Mutating a nanobody against a YlxR domain protein

The target was a YlxR domain-containing protein from Mycoplasmatota, possibly a single domain of a larger chain. Its site combined an exposed loop, a short helix with neighbouring strands, and the C-terminal helix.

Target sequence: MNEKNKIPYTRKCIITNEIVNHELLIRFDYNKSKNEVNLDLDRTLKGRGCYMLLNVENWTKAKKTKALNRAFRTNVSKETYDKIDKIIQEVLNEQEKYKN

Starting nanobody: QVQLQESGGGLVQAGGSLRLTCALSERISSISALGWFRQPPGKEREFVASLRRRDGRTHYTDSVKGRFTISRDNAENTLYLQMNSLKTEDTAVYYCAAGLFATATIVEAYIYWGQGTQVTVSS

Structure prediction before any mutation:
Amino acid sequence: MNEKNKIPYTRKCIITNEIVNHELLIRFDYNKSKNEVNLDLDRTLKGRGCYMLLNVENWTKAKKTKALNRAFRTNVSKETYDKIDKIIQEVLNEQEKYKN
Amino acid sequence: QVQLQESGGGLVQAGGSLRLTCALSERISSISALGWFRQPPGKEREFVASLRRRDGRTHYTDSVKGRFTISRDNAENTLYLQMNSLKTEDTAVYYCAAGLFATATIVEAYIYWGQGTQVTVSS
């Protein structure tokens, strides 16, 4: 009997290429059957994931270079980026508040 | 400002039970994870249990599985840790914590912390 578990999963940040514990990364989800990309803050979505260390620099670069398009090999609309951006800005603003 | 305050710590004999309570000063819709950590004497803060806010999915470190239960009360904005069958190695300062996006097990992913409550388990 070998119930192997407890090995933390690592993932690559799509911007910096750093390989870190996936729990330090924000997750984006691609639902192939609906052709939808969503931000997955709660880790409840079941599609293919890609991951990023969340800070202002990385998200700015992700938008500029269309990093989600490359990671999911699909066209991700401006509307989708804008929707995700609104949520990410709220998270970044909240993170800044706790530093004080 | 989000503030977390633990209570319910104290001295208990091995085999006993304690219930820790964590009050959050306000509801924050952006919190995705709630957790309990502990710092044993002379050691680093370590993961105990977490609860994913959206659906209540829980995780526990192996040494507490079956003995500890994390839960919350939505009406009271309160997180609990029920600790049963306590052992001397459970002696630690216990902290509640909250994070803005889903995390399960690592200290670095939590950004709001309480001041801690001491739990001492005597043999």

Both chains are numbered sequentially, without an antibody numbering scheme, and all mutations are in the nanobody. The structures and binding outcomes here are computational estimates, and none has been measured.

In the starting model, the nanobody's CDR1 and CDR2 met the target loop spanning L41 to T44. CDR3 touched that loop too, and reached both the short helix at target E23 and the C-terminal helix from V91 to Y98. Each candidate was built on and compared with the baseline, the best design up to that point.

L100H/A102V was expected to reduce affinity. In CDR3, L100 had rested against target V91, while A102 lay against target D42 and R43 and made a main-chain hydrogen bond with L41. A more polar ring or a branched side chain might disturb these fits, but the complex could not be modelled reliably and neither mutation could be singled out.

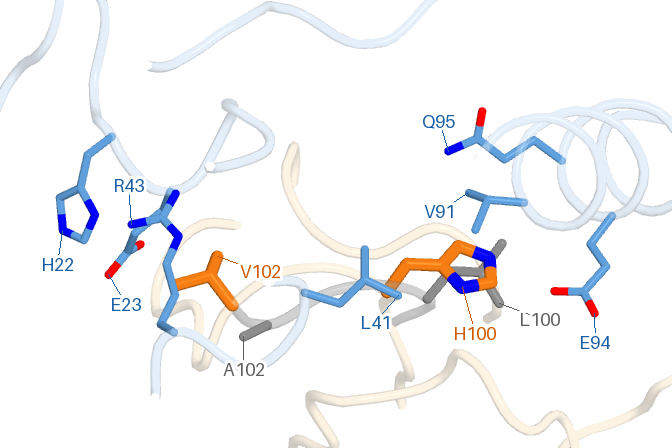
L100H/A102V near target E23, L41, R43 and V91, with old side chains gray, new ones orange and target residues blue. The close-ups each come from a single predicted structure, whose polar contacts are dashed; the text goes by what most predictions agree on, which may be fewer bonds.

F101W was expected to enhance affinity, and it became the baseline. The CDR3 phenylalanine had touched target L41. Tryptophan kept that contact, reached I26 and hydrogen-bonded to the backbone of E23, while the nanobody's T103 gained its own bond to E23. The indole probably suited this spot by offering both a larger nonpolar face and an NH donor.

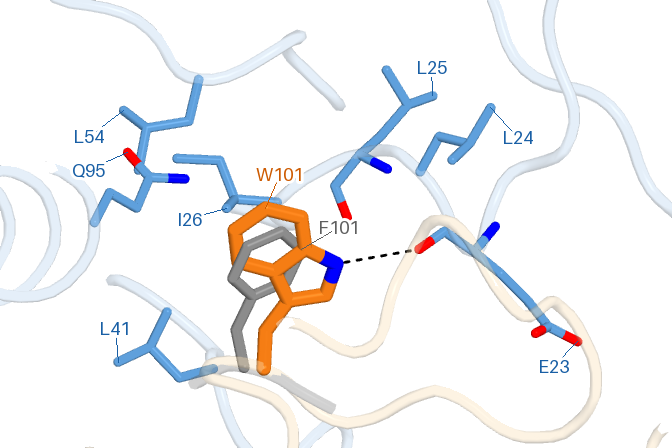
F101W among target E23, I26 and L41.

With S32G, a large drop in affinity was expected. This CDR1 serine had hydrogen-bonded to target D42, and the mutant had no dependable placement. Glycine removes the hydroxyl and loosens the backbone, either of which could have mattered.

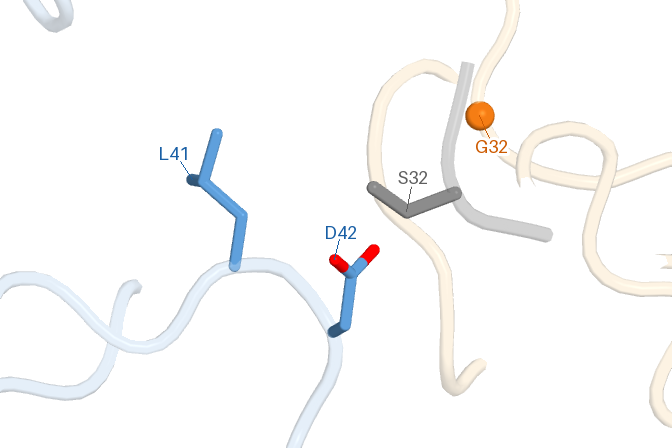
S32G beside target L41 and D42.

I111L left expected affinity about the same and was not kept. At this CDR3 position isoleucine touched target Q95, and leucine touched Y98 as well. The extra contact brought no evident benefit.

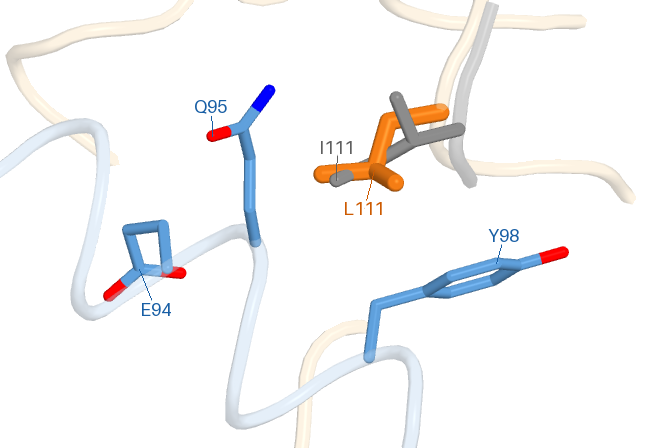
I111L beside target E94, Q95 and Y98.

A102I was expected to reduce affinity sharply. Alanine had sat where the CDR3 backbone bonded to target L41, and with isoleucine the binding mode became uncertain. Taken with the earlier valine, this suggested little room for a branched side chain so close to the target loop.

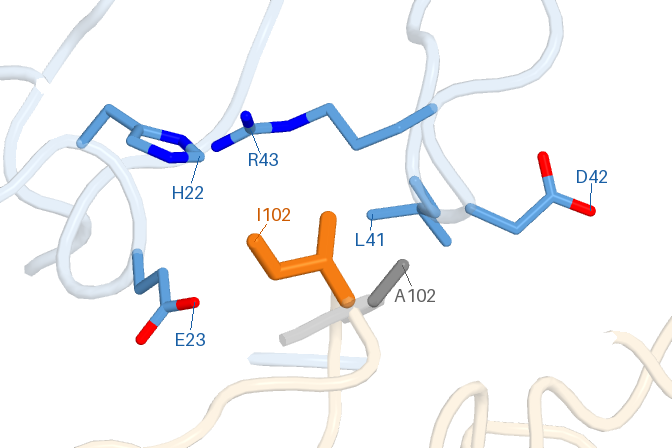
A102I near target L41, D42 and R43.

For L100E/Y112N, the expectation was much weaker binding. In the baseline, L100 lay against target V91 and E94, and Y112 of CDR3 hydrogen-bonded to E94 while leaning on Y98. No convincing complex emerged. Glutamate would put a negative charge beside E94 and asparagine would give up the aromatic surface, so both were plausible causes.

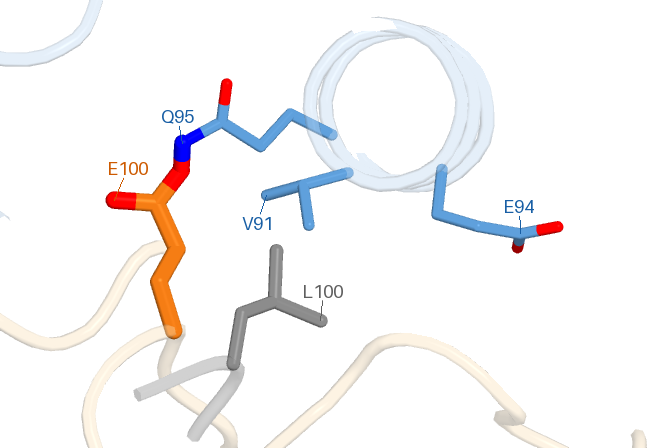
L100E facing target V91, E94 and Q95.

S32N was also expected to lower affinity greatly, and its position on the target was unresolved. Asparagine can donate hydrogen bonds, but its amide may not have matched the geometry of the serine's bond to target D42.

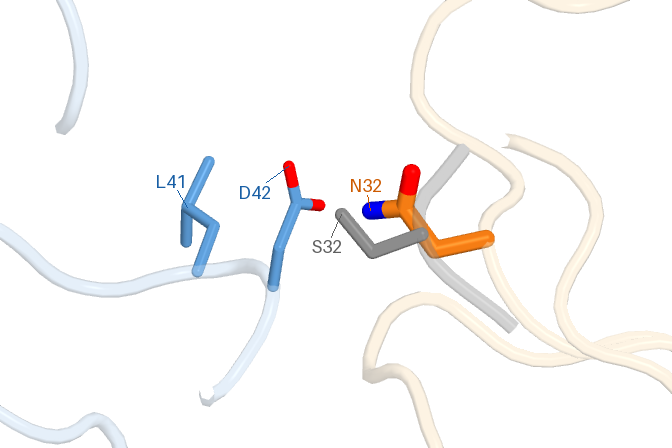
S32N next to target L41 and D42.

R52S/Y112K brought a steep fall in expected affinity. R52, in CDR2, had bonded to the backbone of target R43, probably beyond a serine's reach. Lysine could in principle pair with target E94, but lacks the ring that met Y98. Without a trustworthy model, the two effects could not be separated.

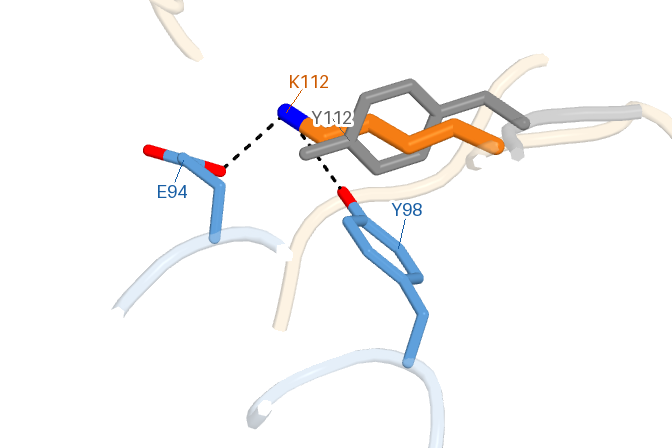
Y112K near target E94 and Y98.

I31G/I111T was expected to bind far more weakly and gave no settled arrangement. I31, in CDR1, had no consistent target contact, so any effect there was probably through loop shape. Threonine at 111 would offer less nonpolar surface to target Q95.

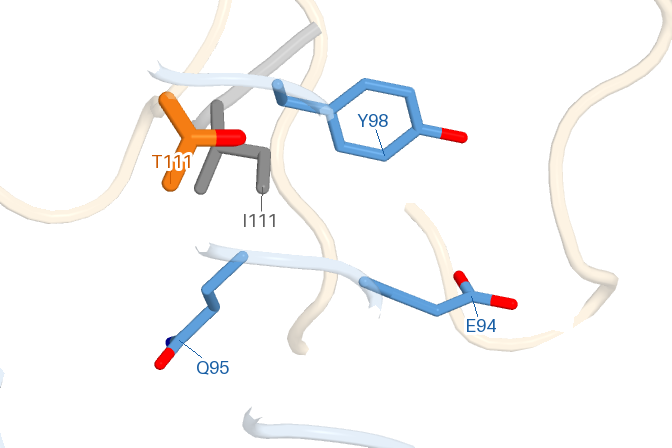
I111T alongside target E94, Q95 and Y98.

A large reduction in affinity was expected for L100F/I106E. Phenylalanine retained the leucine's contacts with target V91 and E94. In CDR3, I106 had touched target N21, E23 and L24, with its backbone bonded to E23. Glutamate preserved all this and added a hydrogen bond to N21, but placed its charge close to E23. Repulsion was a likely cost, although the phenylalanine may have contributed.

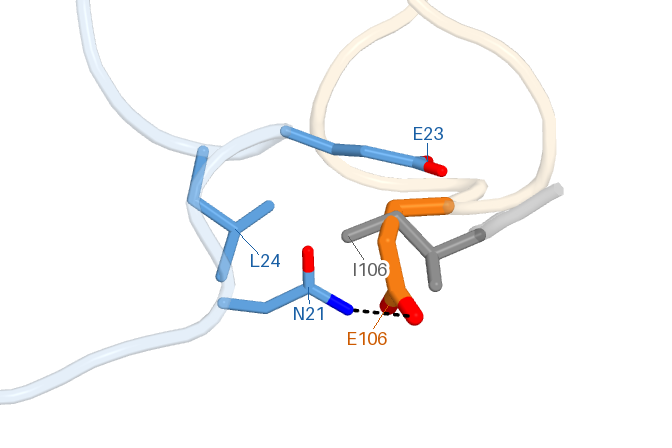
I106E beside target N21, E23 and L24.

W101L/E108Y was expected to weaken binding severely, and the complex was poorly defined. Leucine cannot supply the tryptophan's hydrogen bond to the target E23 backbone and has less surface for I26 and L41. E108 of CDR3 had only grazed target L24, making position 101 the likelier but unproven cause.

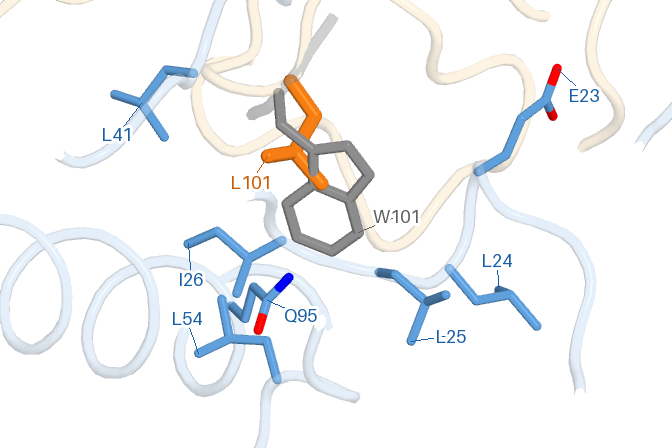
W101L among target E23, I26 and L41.

With L100P/I106T, expected affinity again fell a long way, and no clear binding mode remained. Proline could have distorted CDR3 where leucine met target V91 and E94. Threonine, for its part, put a polar group into the contact with target L24.

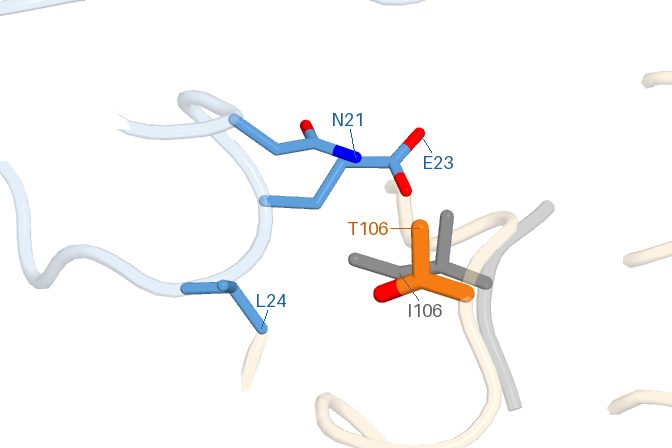
I106T near target N21, E23 and L24.

I106H/Y112N was expected to reduce affinity substantially. The pair introduced a ring beside target E23 and removed the one against target Y98, leaving the model unreliable. Both candidates containing Y112N had fared badly, but neither tested it alone.

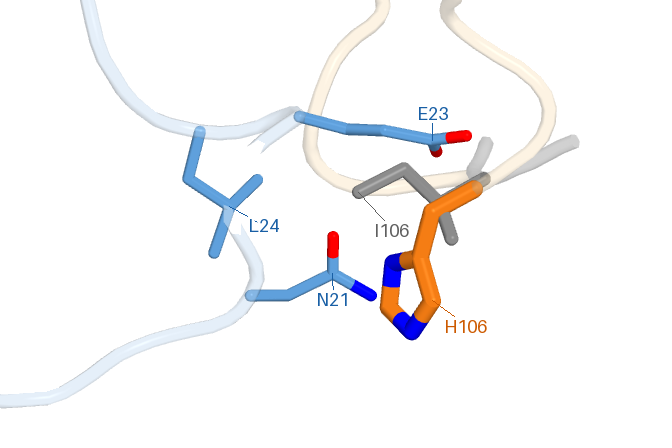
I106H next to target N21, E23 and L24.

Much lower affinity was expected from S32V/I106F, which could not be placed with any certainty. Valine cannot reproduce the serine's side-chain bond to target D42, and phenylalanine may have been too bulky beside target N21, E23 and L24.

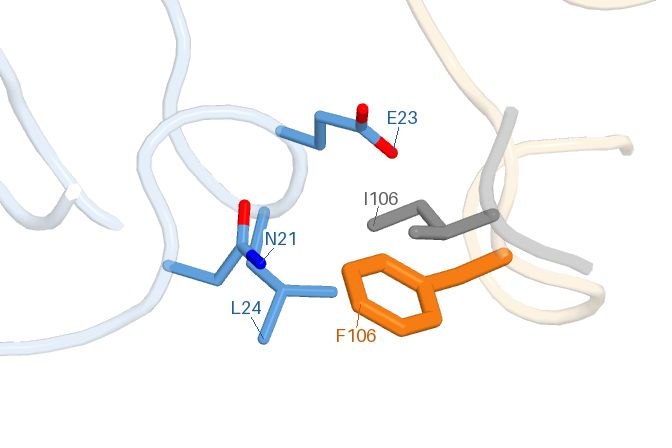
I106F by target N21, E23 and L24.

A109R/Y112L was expected to cost a great deal of affinity. A109, in CDR3, had just brushed target E23, so arginine might have found a partner there, but no credible complex formed in the modelling. Leucine at 112 lacked the hydroxyl for target E94 and the ring for Y98, though the arginine's bulk could also have interfered.

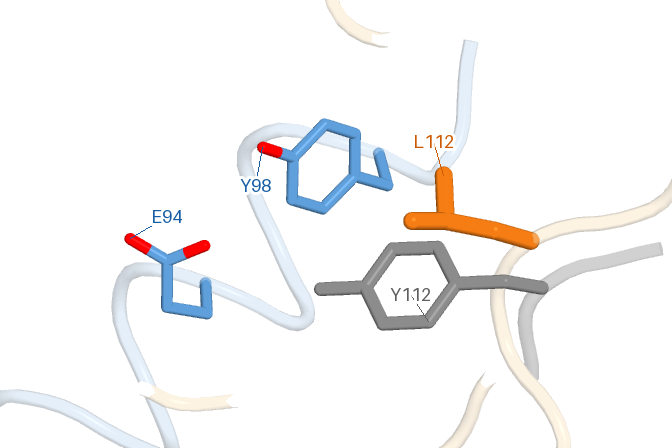
Y112L near target E94 and Y98.

S32R/I106A was expected to enhance affinity greatly and became the new baseline. Arginine replaced the serine's hydrogen bond with a salt bridge to target D42 and also lay against L41. Its charge and reach, which glycine, asparagine and valine lacked, may have suited the site. Alanine gave up target N21 and L24 but still touched E23 and kept the backbone bond to it, suggesting that a large side chain was unnecessary there. Neither mutation was tested alone, so the gain belonged to the pair.

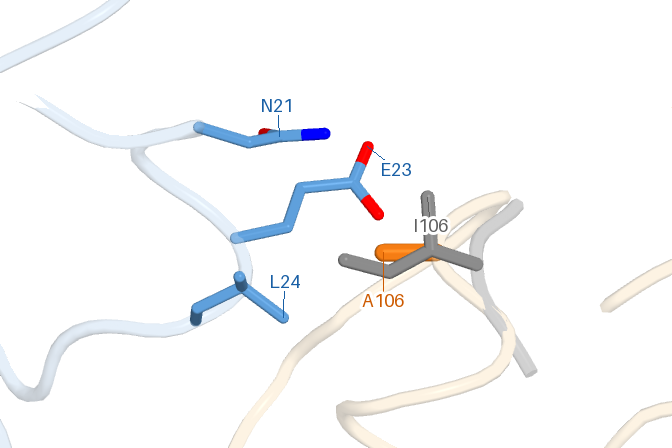
I106A beside target N21, E23 and L24.

H59T made essentially no difference to expected affinity and was dropped. Neither residue at this CDR2 position held a lasting target contact. A backbone hydrogen bond appeared elsewhere, between the nanobody's W113 and target Y98, without apparent benefit.

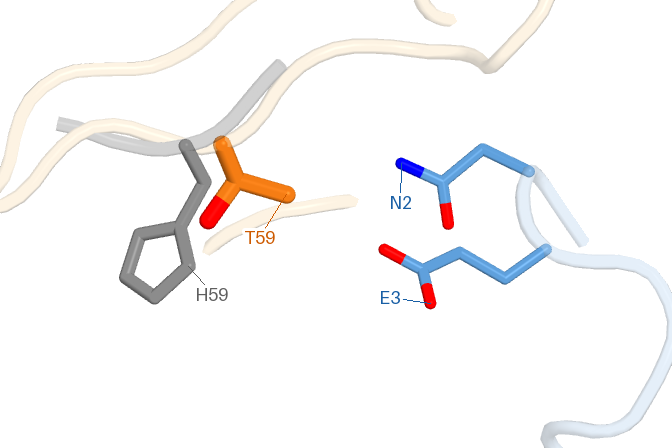
H59T with target N2 and E3.

R54K/I111L was expected to enhance affinity and was carried forward. In CDR2, lysine stayed against target D42 and T44 but lost the arginine's salt bridge to D42. Leucine kept contact with target Q95 and Y98, while a backbone bond to Y98 present in this baseline disappeared. These contacts did not explain the gain. I111L had been neutral earlier, which hinted at R54K, but that was on a different baseline.

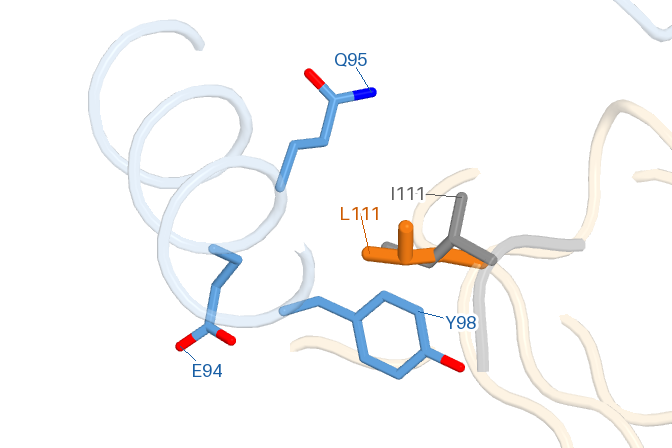
I111L against target E94, Q95 and Y98.

The best design overall was therefore S32R/R54K/F101W/I106A/I111L. Its interface was modelled with confidence, and its expected affinity was far above that of the starting nanobody.

Final nanobody: QVQLQESGGGLVQAGGSLRLTCALSERISSIRALGWFRQPPGKEREFVASLRRKDGRTHYTDSVKGRFTISRDNAENTLYLQMNSLKTEDTAVYYCAAGLWATATAVEAYLYWGQGTQVTVSS

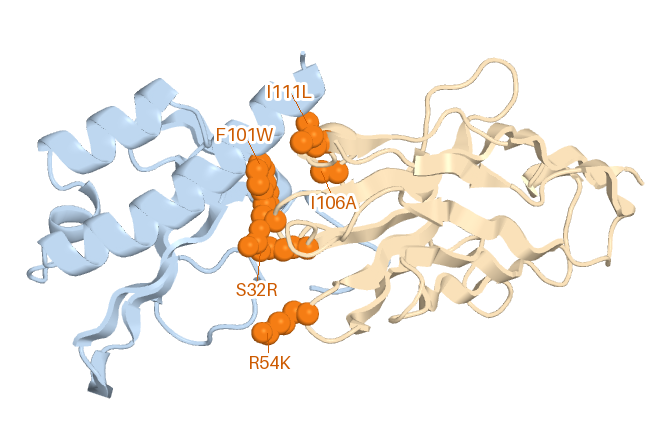
The whole final complex, with the target pale blue, the nanobody pale orange and side chains that differ from the start as orange spheres.

For this target, the predictions favored a binder that holds three patches together. At the target's L41 to T44 loop, they favored arginine at nanobody position 32 to pair with D42, and a small alanine at 102 where the two backbones meet. R52 stayed bonded to the target R43 backbone, and position 54 did not need its salt bridge in the final combination. Around target E23, the clearest preference was tryptophan at 101, covering target I26 and L41 while donating a hydrogen bond. Nanobody residues 103 to 106 supplied further bonds to E23, with alanine sufficient at 106 alongside R32. On the target's C-terminal helix, the best designs kept leucine at 100, leucine or isoleucine at 111, and tyrosine at 112 to engage E94 and Y98.

The predictions disfavored branching at nanobody position 102, and glycine or asparagine at 32. On the weaker evidence of paired mutations, they also argued against acidic side chains near target E23 or E94, rings at 106, and replacing L100, W101 or Y112.